# Antibody Fv variants against a HicB-like antitoxin

The target was the HicB-like antitoxin of toxin-antitoxin system domain-containing protein.

Target sequence: MQFTVRLEESEEGGYTAQCLELPAAISEGDTKEEALENIKEAIQLVLEVTREQSQVLGEVTKVDVPIA

Starting Fv, numbered sequentially along each chain: VH: EVQLVQSGAEVKKPGASVKVSCKASGIRSSTNIIHWVRQAPGQGLEWIGGILTYPGLTFYRRKFQGRVTMTADTSTSTVYMELSSLRSEDTAVYYCARKRKLGGEKKVYWGQGTLVTVSS VL: DVQVTQSPSSLSASVGDRVTITCRSSQSALDSYGKYTLSWYLHKPGKAPQLLIYEASNRASGVPDRFSGSGSGTDFTLTISSLQPEDFATYYCQQSDAISGTFGQGTKVEIK

Predicted complex (target, then binder):
Amino acid sequence: MQFTVRLEESEEGGYTAQCLELPAAISEGDTKEEALENIKEAIQLVLEVTREQSQVLGEVTKVDVPIA
Amino acid sequence: EVQLVQSGAEVKKPGASVKVSCKASGIRSSTNIIHWVRQAPGQGLEWIGGILTYPGLTFYRRKFQGRVTMTADTSTSTVYMELSSLRSEDTAVYYCARKRKLGGEKKVYWGQGTLVTVSS
Amino acid sequence: DVQVTQSPSSLSASVGDRVTITCRSSQSALDSYGKYTLSWYLHKPGKAPQLLIYEASNRASGVPDRFSGSGSGTDFTLTISSLQPEDFATYYCQQSDAISGTFGQGTKVEIK
């Protein structure tokens, strides 16, 4: 599964990453590669917390969203 | 390198509150879960709860619900655990911990522990 | 709350012995992703706990291969194939996920 990540160079040097689809997922790294690796863990944590906290009452389904 | 550094030992009287800090170095503004675990003298490990550091969502063991408050300051990469209405049985070493998975391997980083002593 | 019970509470063994510790949970440790939420820790006085096994059977980074975990459902086992002097400690299983955790009461392993 792929996610869109915004990378920014931080003031102290290095990089900050934030997932656009899951804005609560934020990470840092000394290099772009490190920040991108670290954001994977942050995304996984946000998804796990969301799933584990959510009690699905009733039907779970999927919808297709047309995008231009 | 990730390190968790906790605040120093505390001595408190029954009925007081204690606030223990856990500062993460090597990672700033990163989303993670910080767990809190304690061990009273002669007792086993006891999970207290945890916090998802952004946006600050907390999960408490039922036993501690109403007495524990966890907060996060993402600007300083610091998490706080406050335990109120202290009793002598709250005397323990308190640990913060962070789970990390890189490259398919799982590792847990622990703070050095904070001794909280509750005595009259 | 989930209850987690370890057996035995303590044991004495010699260097080189095979040691087996069991853990039983009041609820299945299998999460909705098909992963076991059962871990094993080693704890020595004055030190932070050390993760040994995660997801029931996976060794954590840097953990010697004499440590192994097994089991399914509600019943799990930690095995130390050949006990070493540095292995005297208290061992804990934990059933946890991202937002919860329960430790067993611990098993103290005494050498000799």

All structures were computed, and every effect reflects a prediction model's rating of the interface rather than a measurement.

## The heavy-chain loops

The first mutant carried heavy-chain S30I in CDR-H1, where serine had only grazed I26, S27 and E28 on a target strand. Predicted binding was stronger, and the swap entered the baseline. Isoleucine lay against target I26 and E28 and made a main-chain hydrogen bond with I26, suggesting that the larger side chain helped seat the loop along the strand.

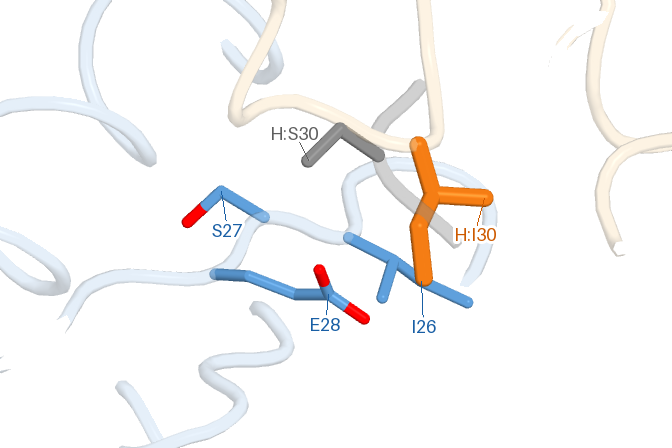
Heavy-chain S30I beside target I26, S27 and E28, with the old side chain gray, the new one orange and target residues blue. Throughout, dashed lines are the polar contacts of just the one model drawn; a bond that most other predictions lack is treated as absent in the text.

Heavy-chain K101R altered a CDR-H3 lysine at the fringe of target E41. The mutant scored level with the baseline and was not kept. Arginine only brushed target E41 and Q44, so either cation seemed to serve.

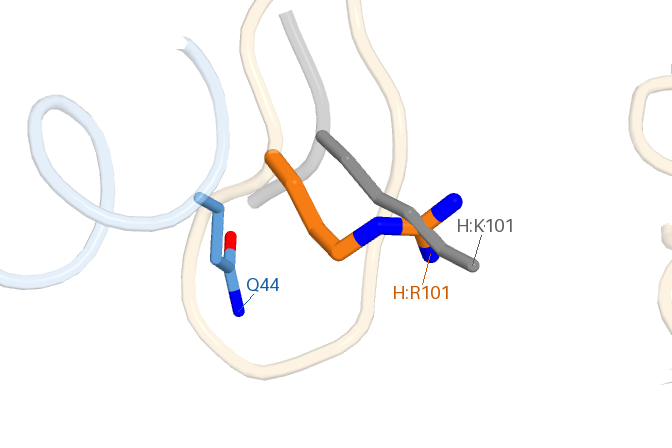
Heavy-chain K101R near target Q44.

Heavy-chain I30Y/T31I/R100T changed two loops. I30 had rested on the target strand, T31 had touched target A25 and hydrogen-bonded to the backbone of A24 and I26, and R100 had formed a salt bridge with target E41. A large predicted loss followed, and the baseline stood. The antibody could not be placed reliably. Removing the hydroxyl, removing the charge or adding a bulky ring could each have contributed.

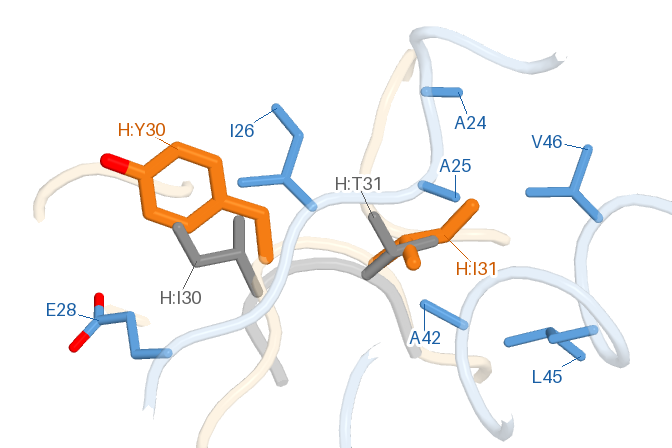
Heavy-chain I30Y/T31I with target A24, A25, I26 and E28.

In heavy-chain L52F/P55A/R100K, the replaced CDR-H2 leucine had contacted target V49, the proline had skimmed target A24, and the arginine had paired with target E41. This mutant scored below the baseline and was set aside. It docked differently, with F52 against target A24, L45 and V46, A55 against A24, and K100 bridging to E28. The new arrangement apparently suited the target less well, although no single swap could be blamed.

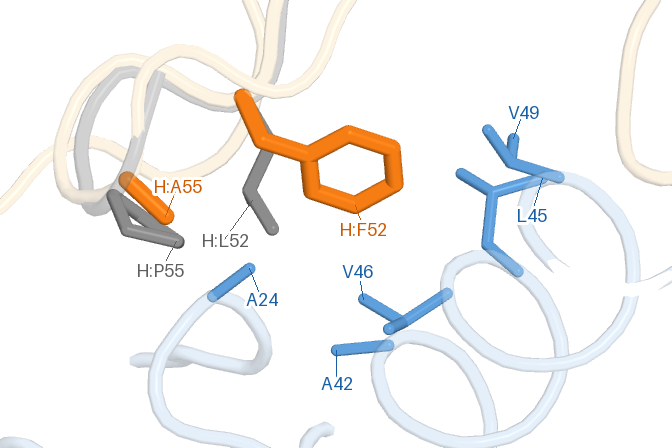
Heavy-chain L52F/P55A near target A24, L45, V46 and V49, with the old binder overlaid on the new pose.

## CDR-L3 and CDR-H3 along the target helix

Light-chain A98K replaced a CDR-L3 alanine nestled against E48 and V49 of the target helix. Predicted binding was much weaker, so alanine stayed. No dependable binding mode emerged. Despite the acidic target residues nearby, lysine may have been too long for this close approach.

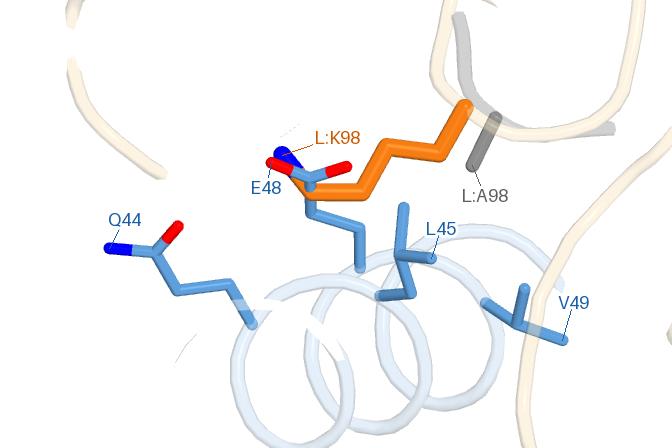
Light-chain A98K, overlaid on the earlier pose, with target L45, E48 and V49.

Next door, light-chain I99N changed an isoleucine that lay across target V49, E52 and Q53. The swap was expected to reduce affinity sharply and was dropped. The mutant's position on the target was uncertain, but a short polar amide would plausibly cover V49 less well than a branched hydrocarbon.

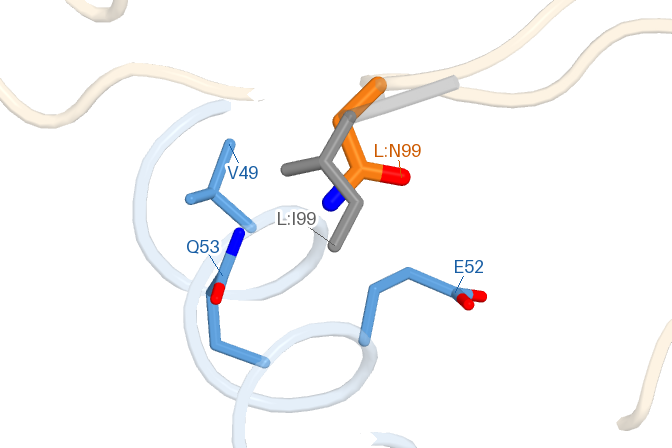
Light-chain I99N with target V49, E52 and Q53.

Heavy-chain R98T/R100S was combined with light-chain A98L. Both arginines had formed salt bridges with target E41, while the alanine had sat against target E48 and V49. The result was a predicted loss, and none of the swaps was retained. With no trustworthy pose, lost charge pairing and crowding by leucine both remained possible causes.

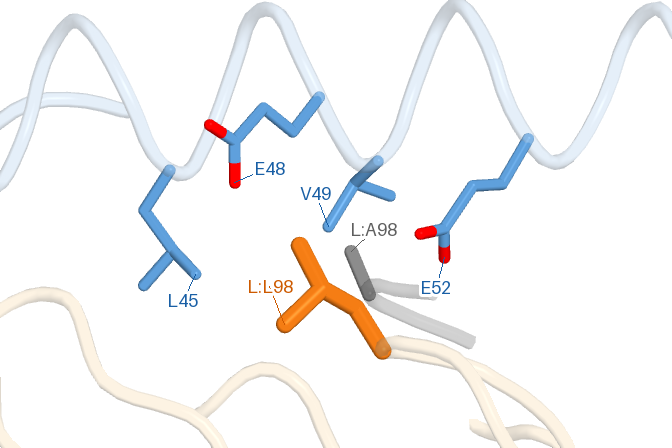
Light-chain A98L with target L45, E48, V49 and E52.

## CDR-H1 and CDR-H2 between strand and helix

Heavy-chain N32Y exchanged a CDR-H1 asparagine in marginal contact with target L45. It scored above the baseline and was carried forward with S30I. Tyrosine also made little contact with L45, while heavy-chain I33 and R100 lost their packing against target V49 and E41, respectively. The contacts did not explain the gain.

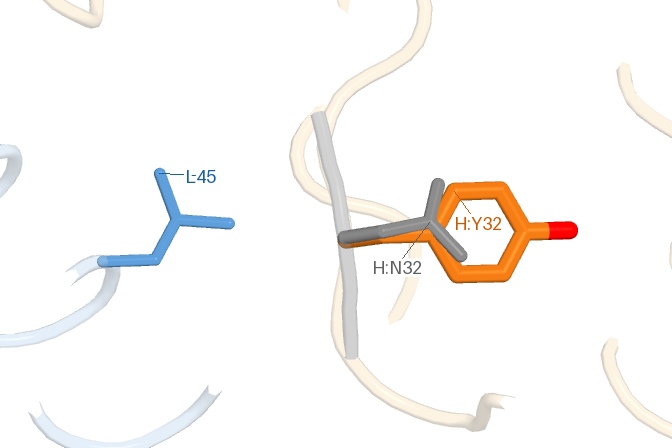
Heavy-chain N32Y near target L45.

Heavy-chain I30L/T31V/Y32A then rewrote the stretch that leaned on target I26 and E28, hydrogen-bonded to the backbone of A24 and I26, and grazed L45. Predicted binding was far weaker, leaving the baseline in place. The complex was too uncertain to interpret, though valine necessarily lacked the hydroxyl that threonine had offered the target.

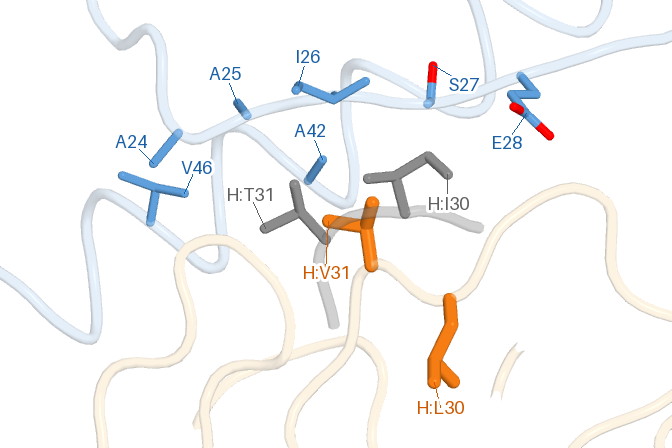
Heavy-chain I30L/T31V, overlaid on the earlier pose, with target A24, A25, I26 and E28.

Heavy-chain T31V was also tested alone, changing only the threonine that touched target A25 and bonded to the A24 and I26 backbone. It scored far below the baseline and was rejected. No reliable placement was found. Because valine is nearly the same shape as threonine, the likely cause was that the loop no longer presented a hydroxyl to those backbone groups.

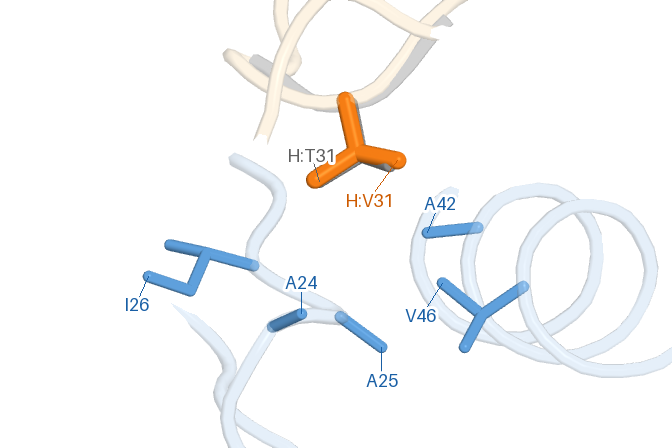
Heavy-chain T31V with target A24, A25, I26 and A42.

Heavy-chain L52G removed a CDR-H2 side chain that, in this baseline, rested on target L45. The predicted loss was large, and leucine was kept. The model did not settle on a pose. Glycine probably left nonpolar helix surface uncovered and may also have loosened the loop.

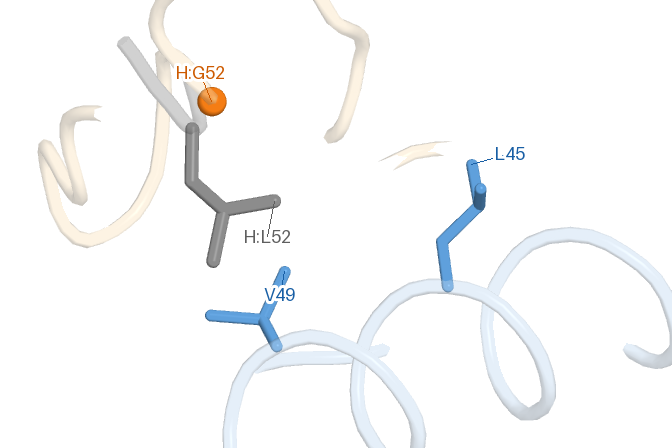
Heavy-chain L52G with target L45 and V49.

## Contacts from both chains to the helix

Heavy-chain I30Q was joined with light-chain S32Q/I99M. Heavy-chain I30 had lain on target I26 and E28; light-chain S32 had just reached target R51, and I99 had covered V49, E52 and Q53. The combination was expected to reduce affinity and was not adopted. Yet Q32 hydrogen-bonded to target R51, M99 kept its predecessor's partners and added a backbone hydrogen bond to E52, and heavy-chain S29 met target S27. Q30 made a main-chain bond with target I26 but lost E28, which may have been part of the cost.

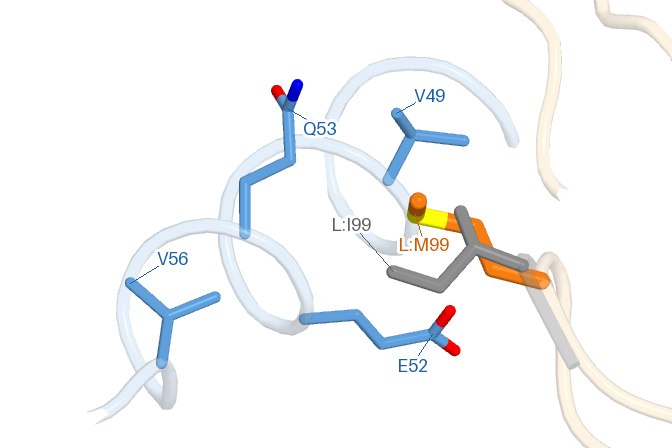
Light-chain I99M with target V49, E52, Q53 and V56.

Light-chain Y33N replaced a CDR-L1 tyrosine that lay against target R51 and hydrogen-bonded to it. Predicted binding was essentially unchanged, and tyrosine remained. Asparagine scarcely reached R51, implying that this contact contributed little.

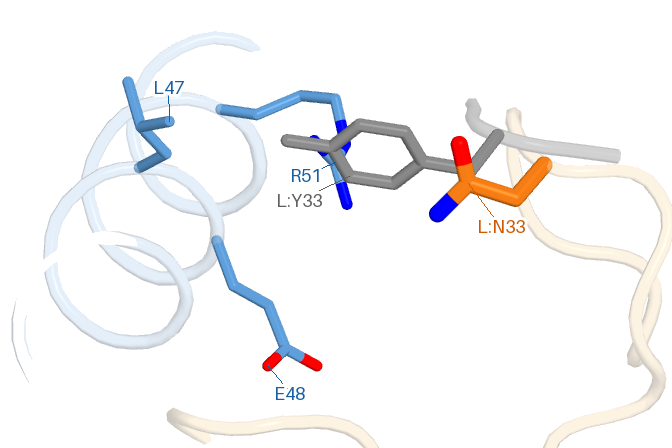
Light-chain Y33N with target L47, E48 and R51.

Heavy-chain L57V shortened a CDR-H2 residue in contact with target Q53. The mutant scored about even with the baseline, which was retained. Valine largely withdrew from Q53, and heavy-chain I33 lost its packing against target L45, so neither contact appeared critical.

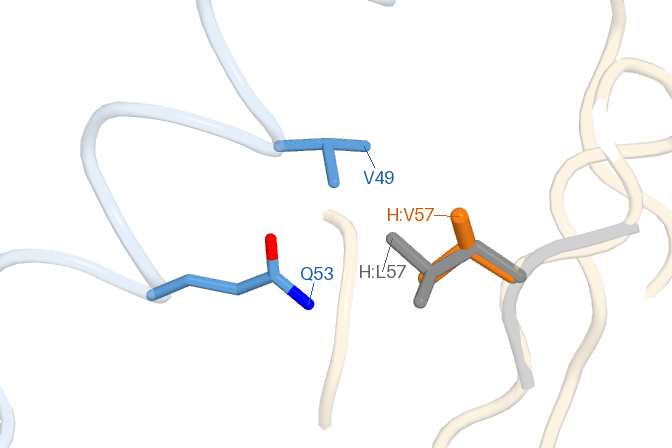
Heavy-chain L57V with target V49 and Q53.

Heavy-chain I33F enlarged that CDR-H1 neighbor of target L45. There was no clear predicted gain or loss, and isoleucine stayed. Phenylalanine still met L45, and heavy-chain F59 gained contact with target Q53. The site seemed to accept either hydrophobic shape.

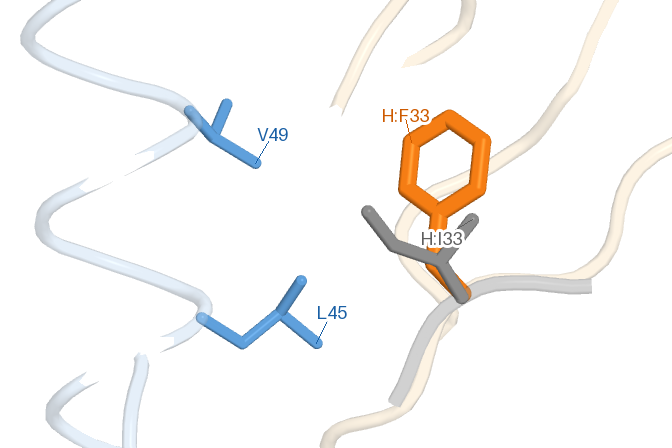
Heavy-chain I33F with target L45 and V49.

## CDR-H1 at the strand edge

Heavy-chain I30T/T31V was paired with light-chain D97P. I30 had lain against target I26 and E28, T31 had supplied the hydroxyl to the target backbone, and D97 had sat close to the like-charged target E52. Predicted binding was stronger, and all three swaps entered the baseline.

T30 now hydrogen-bonded to the backbone of target A24 and I26, while V31 fitted against A25 and A42. The hydroxyl had in effect moved one position, which probably explained why T31V was tolerated here. Proline hardly touched target E52 and may have relieved charge repulsion. Heavy-chain S29 gained a hydrogen bond to target S27, and heavy-chain L52 and L57 gained contacts with target V46 and V49, although heavy-chain Y54 lost target I26. The gain could not be assigned to one swap.

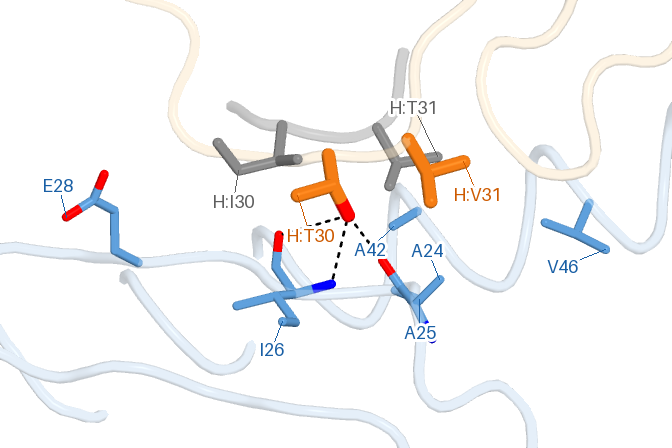
Heavy-chain I30T/T31V with target A24, A25, I26 and A42.

Heavy-chain T30I restored isoleucine in place of the threonine bonded to target A24 and I26. The mutant scored far below the baseline and was discarded. Isoleucine still touched I26 but made none of those hydrogen bonds. Heavy-chain V31 also lost target A25 and A42, and heavy-chain S29 lost its bond to S27. Isoleucine at position 30 thus seemed useful only while T31 supplied the hydroxyl.

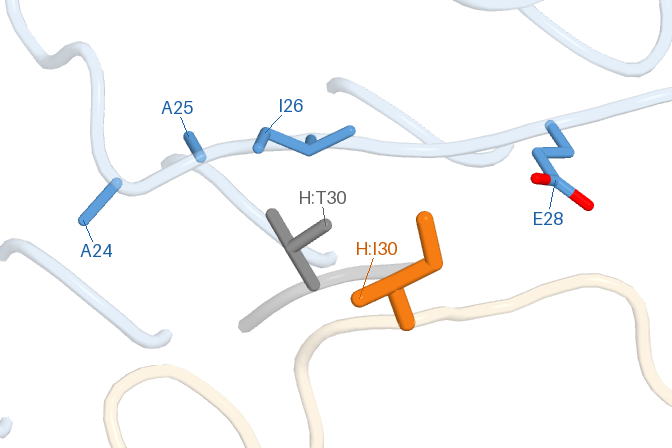
Heavy-chain T30I with target A24, A25, I26 and E28.

## The interface as a whole

The best design carried heavy-chain S30T/T31V/N32Y and light-chain D97P relative to the start. Its predicted binding was far stronger, and its interface was modelled with moderate confidence.

Final sequence: VH: EVQLVQSGAEVKKPGASVKVSCKASGIRSTVYIIHWVRQAPGQGLEWIGGILTYPGLTFYRRKFQGRVTMTADTSTSTVYMELSSLRSEDTAVYYCARKRKLGGEKKVYWGQGTLVTVSS VL: DVQVTQSPSSLSASVGDRVTITCRSSQSALDSYGKYTLSWYLHKPGKAPQLLIYEASNRASGVPDRFSGSGSGTDFTLTISSLQPEDFATYYCQQSPAISGTFGQGTKVEIK

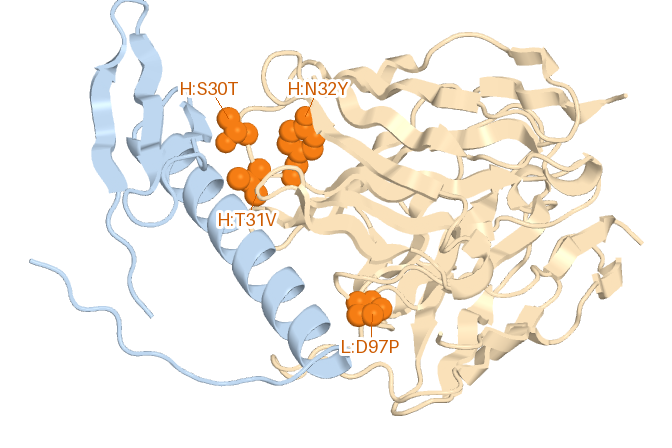
The final complex, with the target pale blue, the binder pale orange and side chains that differ from the start as orange spheres.

The predictions favored a CDR-H1 threonine bonded to the backbone of target A24 and I26, with heavy-chain T30 beside a nonpolar V31 in the best design. Along the target helix from L45 to Q53, they favored leucine at heavy-chain 52, a small residue at light-chain 98 and a hydrophobic one at light-chain 99. Tyrosine at heavy-chain 32 helped for unclear reasons. Arginine at heavy-chain 100, facing target E41, and an uncharged light-chain 97, near target E52, were supported only by combined swaps.

Heavy-chain 33, 57 and 101 and light-chain 33 tolerated the alternatives tried. The predictions argued against leaving both heavy-chain 30 and 31 without a hydroxyl, stripping the side chain from heavy-chain 52, placing a long charged residue at light-chain 98, or putting a short polar one at light-chain 99.